A glutamate near the target's C-terminus stood out at this site, offering a charged anchor alongside a patch of isoleucines. The target was a Staphylococcus replication initiator A N-terminal domain-containing protein, and the binder was a nanobody, numbered sequentially along its chain. Every structure and effect on binding here came from computation, with no experiment behind it.

Target sequence: MGQPNTKHFVIDKILFEKEEYRSLSDGAKLTYGILDDYIKVAIDNKWIDQDGIYIWISSEQLGYILNKSNNTVSKIKKELEEVGLLKQKRVGRSQPNKLYIAEPTE

Starting nanobody: EVQLVESGGGLVQPGGSLRLSCAASGGTLTSRISGWFRQAPGKEREFVAAIDTRSGTIAYADSVKGRFTISADNSKNTAYLQMNSLKPEDTAVYYCAKLRGTEGWDWGQGTLVTVSS

The two are predicted to dock like this:
């Protein structure tokens, strides 16, 4: 076991078990796991403010990571927001939104 | 939500050390992300240090890097901030913080650190 979590994303089983998360598409569940893995990047970059820890990547960057269109990424973000796993904050023109994620609750 | 209680603040001379503790009840402090912020009089609360206990990732504000050390003890549900080589500009109320979903941080009541001759 060399480098922790450098080769894997973790998908929490609760996303398949708790009723409020069961409605999430497979794409949304995968996206949540990918965003959760980016928390390490956020901490390393000190993407931390009074609202929490944020992942600061564009929809285009996320689309590249997911191999999905911007429209699909936008739909996925809305799914995650509706169940309380994601909140977005607009920063300004030409800046990506700040993406705040929550741990799933049992 | 978790309730946080800081301790360990006090008066210390420049160059001195203090260790702050943050004990939690009503929930787990050390499951994932916790941290420390501080607020000097007339200033906004500013980030000091954070730790993600799942990955072991740690970040420090530039002003404290190399002098402060954040750690956590899961068995005691407690986080720590070791502060060495203290300077007058470190004078502030220090707040323990636990990330609460997308709703920001849960804060403790704060503990005062005064660095003065």

At the start, binder R32 in CDR1 formed salt bridges with that glutamate, target E103, and with target D36. CDR2 lay against target I43, while binder W105 in CDR3 nestled among target I48, Q50, G52 and I53. All mutations below were in the binder, and the starting design was the first lead.

## Design 1: R32K, D52N

Together, R32K in CDR1 and D52N in CDR2 hurt predicted binding. Lysine still touched target E103 and hydrogen-bonded through the backbone, but lost arginine's salt bridges to target D36 and E103. Asparagine let go of target I43. Either loss could have contributed.

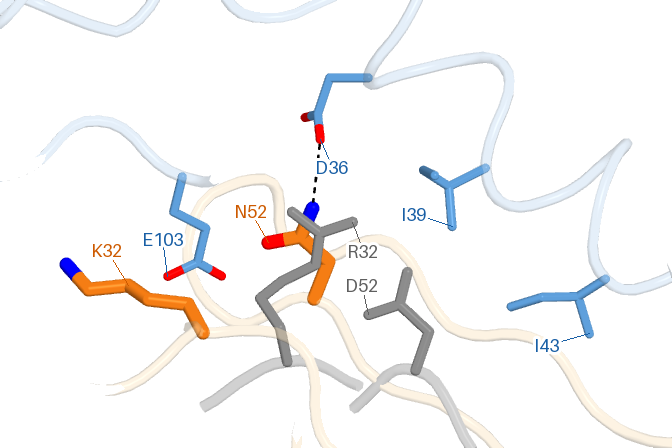
R32K and D52N near target D36, I43 and E103, with old side chains gray, new ones orange and target residues blue. The close-ups each come from a single predicted structure, whose polar contacts are dashed; a bond that most other predictions lack is treated as absent in the text.

## Design 2: D52L, W105N

Introduced into the current lead, D52L and W105N produced a large predicted loss in binding. Leucine touched target I39 instead of I43. Asparagine hydrogen-bonded to the backbone of target Q50 but replaced none of tryptophan's packing, probably for lack of a broad nonpolar face. The pose also shifted.

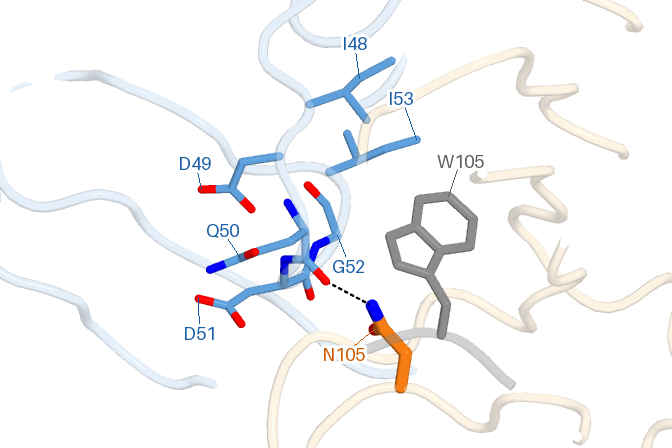
W105N beside target I48, Q50, G52 and I53.

## Design 3: D52F, L99F

With D52F and L99F, the binder was predicted to rank far below the current lead. D52 had rested on target I43, and L99 in CDR3 on target G52 and I53. The rings may have crowded these spots, but the complex could not be modelled reliably enough to tell.

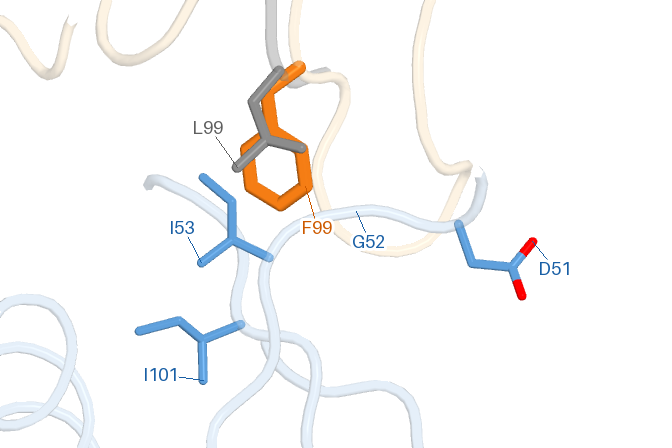
L99F near target G52 and I53.

## Design 4: I33W, W105S

The I33W/W105S variant was expected to bind less avidly than the current lead. The new CDR1 tryptophan lay on target I39 and I43 rather than I53, while serine kept none of W105's contacts. The binder shifted and gained salt bridges to target D36 and E103, which apparently did not compensate.

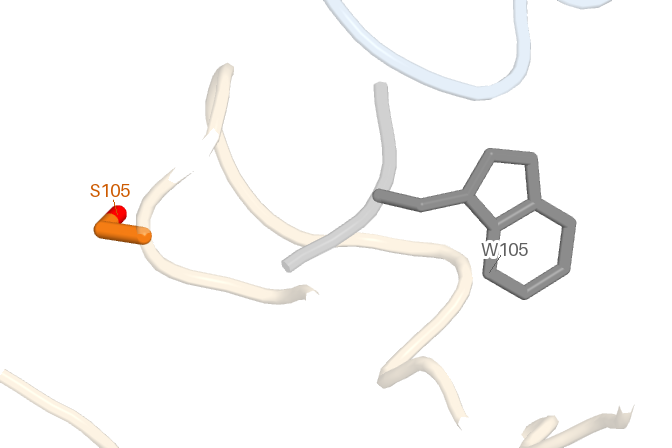
W105S, with the old binder overlaid on the new pose and no target residue close enough to draw.

## Design 5: S55E, R100G

With S55E and R100G, the modelled grip tightened. Position 55 in CDR2 had no lasting contact before or after. In CDR3, glycine formed a backbone-to-backbone hydrogen bond with target E103, where arginine had held nothing steadily. Removing a long side chain may have let the loop approach, though neither mutation was tested alone. This became the current lead.

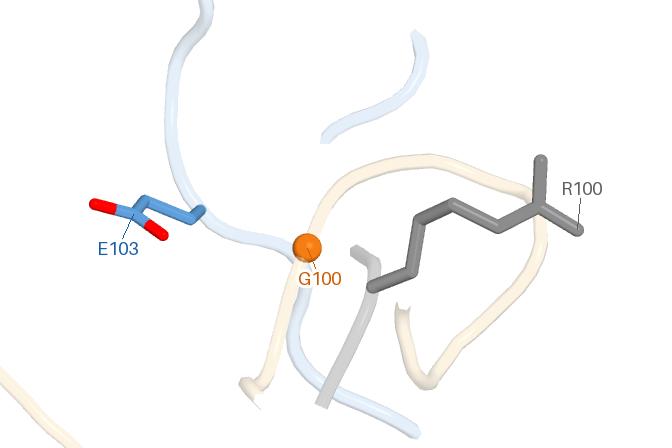
R100G next to target E103.

## Design 6: A50F, D52P

Set against the current lead, the CDR2 pair A50F/D52P was far inferior in predicted binding. Phenylalanine packed against target I48, which alanine had only grazed, but proline lost aspartate's faint contact with target I39 and I43. Binder F37 and T57 also lost packing, perhaps because the loop or its seating was disturbed.

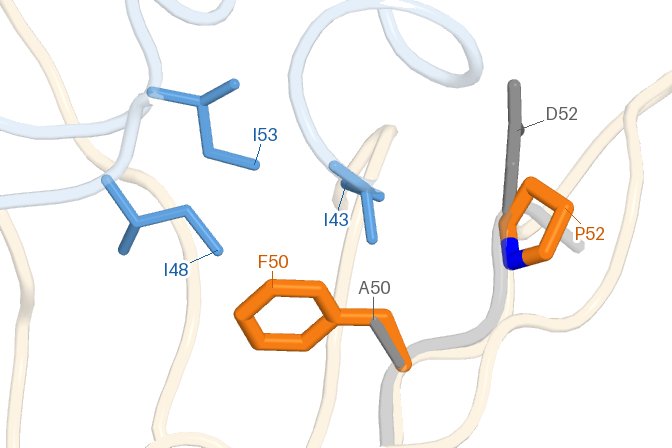
A50F and D52P near target I43, I48 and I53, with the old binder overlaid on the new pose.

## Design 7: T57H

T57H in CDR2 neither helped nor hurt predicted binding. Histidine kept threonine's packing against target K40 and I43 and added a hydrogen bond to target D44. That bond may have gained little over bonding to water, and the lead stood.

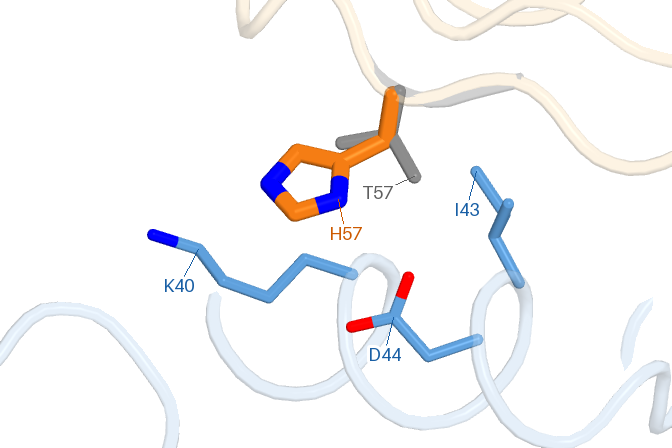
T57H beside target K40, I43 and D44.

## Design 8: G100S, G104A

Adding G100S and G104A to CDR3 produced a predicted loss in binding. Serine preserved the backbone bond to target E103, and alanine pressed on target D51, which glycine had only brushed. Binder T102 lost contact with target G84, hinting that the loop sat less comfortably.

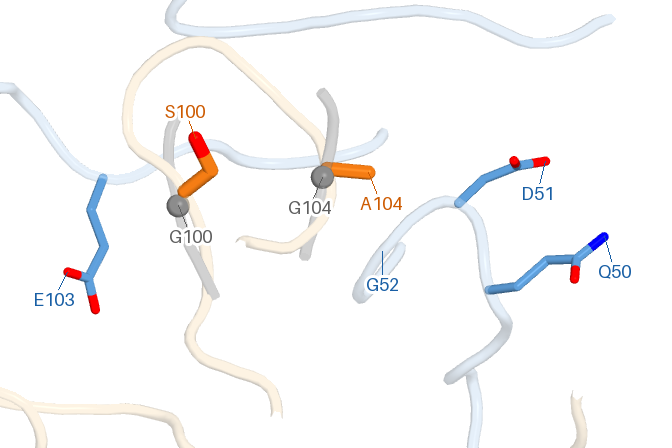
G100S and G104A near target D51 and E103.

## Design 9: I33F, D52Y

With I33F and D52Y, the binder likely ranked below the current lead. Phenylalanine added target I43 to isoleucine's contacts with I39 and I53, and tyrosine packed against target I39 and I43, which aspartate had skimmed. However, binder W105 came off target I53, so the added bulk may have displaced more useful packing.

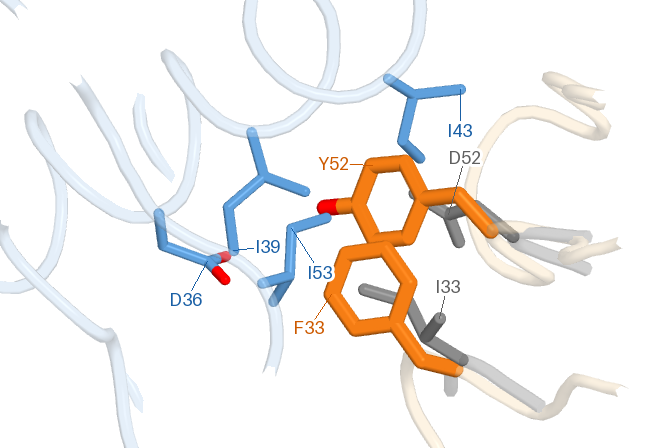
I33F and D52Y against target I39, I43 and I53.

## Design 10: T102P, E103V

The T102P/E103V variant was predicted to bind more avidly than the current lead. The binder's glutamate had hovered by the acidic target D51. Valine instead packed against target L86, K87, Y100, I101 and A102, with a backbone bond to target G84. Proline touched G84 more lightly than threonine had, but may have shaped CDR3 to present the valine. Both were carried forward.

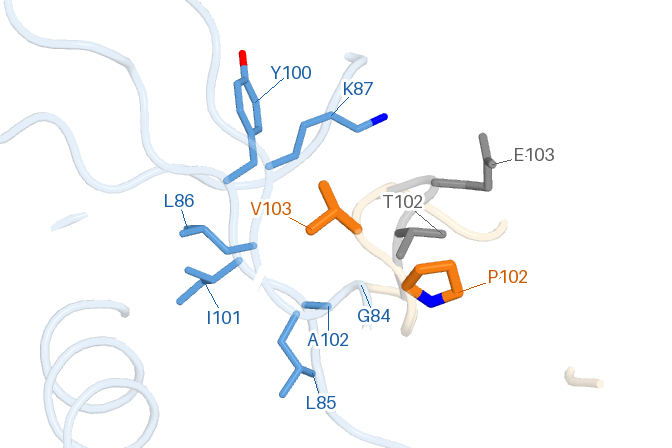
E103V and T102P near target G84, L86 and Y100, with the old binder overlaid on the new pose.

## Design 11: R32K, R54K

With R32K and R54K, the modelled grip neither tightened nor loosened. In CDR2, K54 lost arginine's salt bridge to target D36, but this time K32 kept its own and added one to target D12. The changes may have offset each other, and the lead stayed.

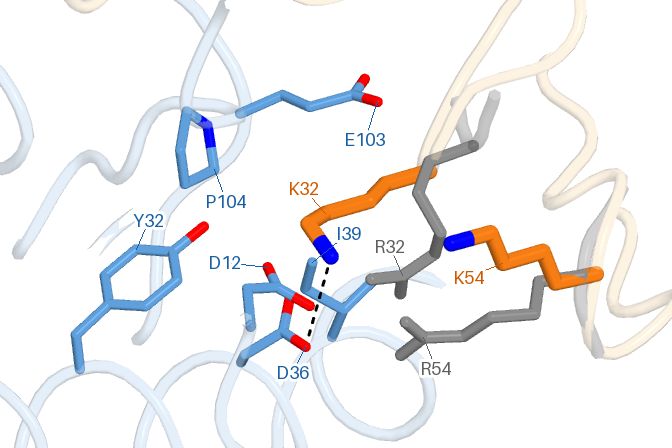
R32K and R54K near target D12, D36 and E103.

## Design 12: G104V

Compared with the current lead, G104V was inferior in predicted binding. Valine, like glycine, hardly reached target D51, while binder S31, R32 and K98 lost contacts with target E103. This single mutation suggested that the loop needed glycine's small size or backbone freedom.

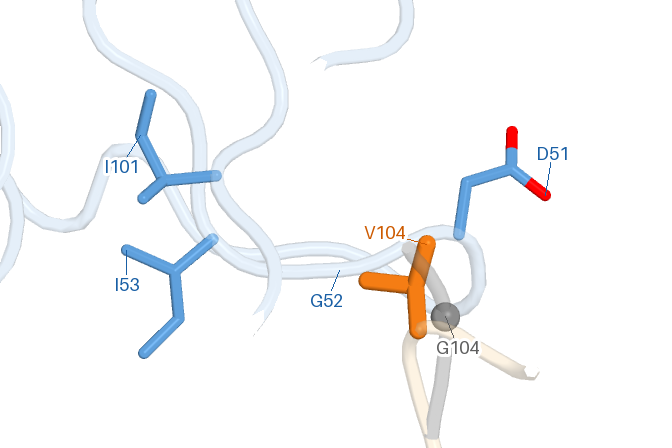
G104V near target D51, G52 and I53.

## Design 13: V103I, G104F

V103I with G104F hurt predicted binding badly. Phenylalanine reached target K87, Y100, I101 and A102, well beyond glycine's light touch on D51. Isoleucine lost all of valine's packing and its backbone bond to target G84. The ring seemed to have taken over valine's site as a poor substitute.

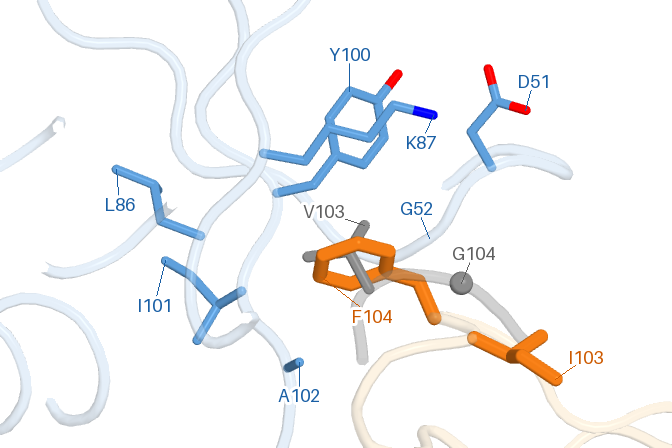
V103I and G104F near target K87, Y100 and I101, with the old binder overlaid on the new pose.

## Design 14: R54G, G100I

Introduced into the current lead, R54G and G100I produced no net change in predicted binding. Position 54 lost its salt bridge to target D36, and position 100 traded its backbone bond to target E103 for packing on T105. New backbone bonds from binder R32 and I33 to target E103 may have compensated. Neither mutation was kept.

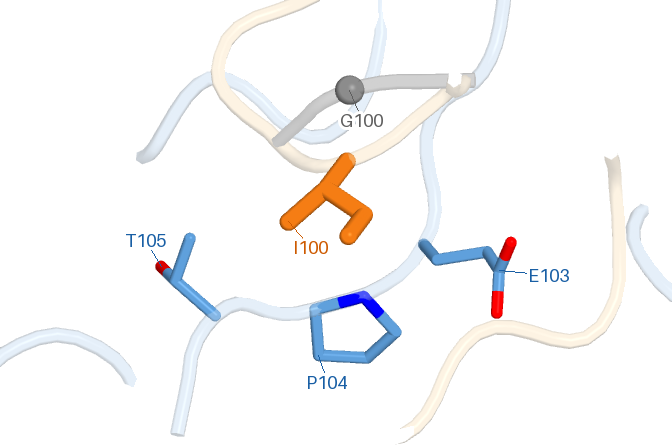
G100I beside target E103, P104 and T105.

## Design 15: G101S

With G101S, the binder was predicted to rank above the current lead. This CDR3 glycine had only skimmed target A102, E103 and T105, whereas serine hydrogen-bonded to target Y21. Binder I33 also gained a backbone bond to target E103. A small hydroxyl apparently suited the spot, and this became the current lead.

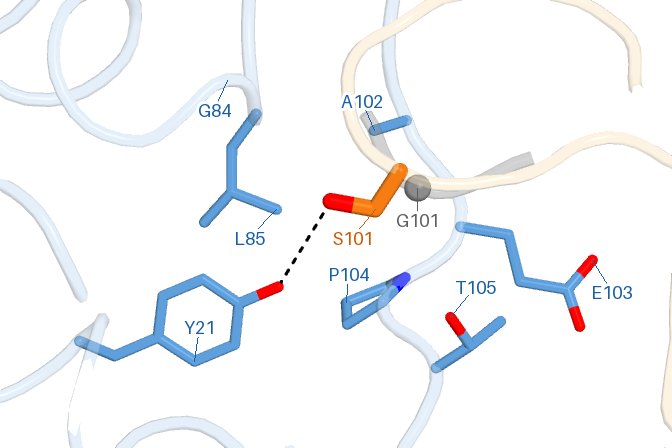
G101S near target Y21, A102 and E103.

## Design 16: S31N, G100V

The S31N/G100V variant was expected to bind about as well as the current lead. In CDR1, asparagine lost serine's hydrogen bond to target E103. Valine kept glycine's backbone bond to that residue and added packing on target T105, so glycine was evidently not essential. The lead was unchanged.

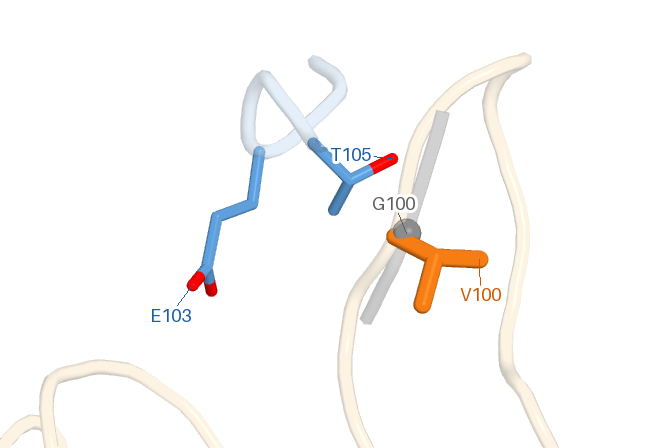
G100V beside target E103 and T105.

## Design 17: T57V, P102N

With T57V and P102N, the predicted grip held steady. Valine, similar in shape to threonine, kept target I43 and also reached K40. Asparagine, like proline, only brushed target G84 and A102. Both positions looked tolerant, and neither mutation was retained.

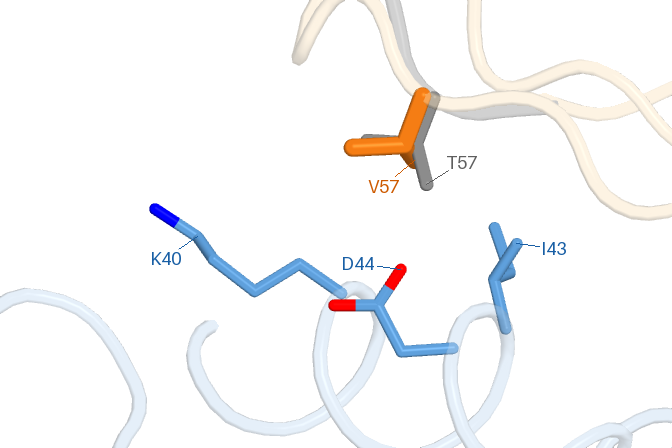
T57V beside target K40, I43 and D44.

## Design 18: G104Q, W105F

Set against the current lead, G104Q/W105F was far inferior in predicted binding. Glutamine added nothing to glycine's faint contact with target D51. Phenylalanine touched target I48 and G52 but lost tryptophan's packing on Q50 and I53. Lacking the indole NH, it also lost the hydrogen bond to the target D49 backbone. Binder S101 let go of target Y21 as well.

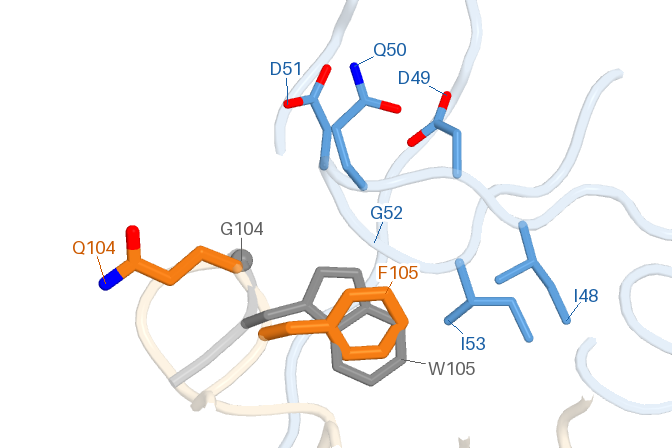
W105F and G104Q near target D49, Q50, D51 and I53.

## What the target wanted

Design 15 was the best overall, carrying S55E, R100G, G101S, T102P and E103V, and was predicted to bind far better than the start.

Final nanobody: EVQLVESGGGLVQPGGSLRLSCAASGGTLTSRISGWFRQAPGKEREFVAAIDTREGTIAYADSVKGRFTISADNSKNTAYLQMNSLKPEDTAVYYCAKLGSPVGWDWGQGTLVTVSS

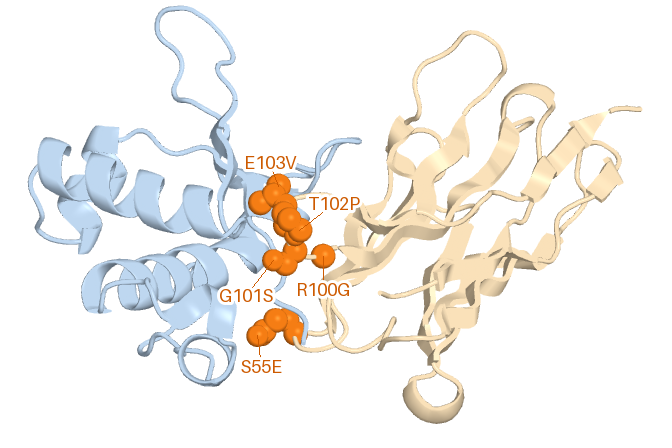
The final complex, with the target pale blue, the binder pale orange and mutated side chains as orange spheres.

The predictions favored a CDR3 with a small hydroxyl at 101 for target Y21, a compact hydrophobe at 103 for the patch around target L86 and Y100, glycine at 104, and tryptophan at 105 for target D49 through I53. Binder R32, R54 and K98 supplied positive charge for target D12, D36 and E103, although R54 could be replaced in some combinations. Aliphatic I33 and L99 covered target I53, and binder positions 57, 100 and 102 allowed some variety.

The mutations to avoid were any side chain at binder 104 and, less certainly, replacements of binder D52 or W105 and aromatics at 33. All accompanied weaker predicted binding, but only G104V was tested alone. Extra contacts were often not enough when they came at the expense of existing ones.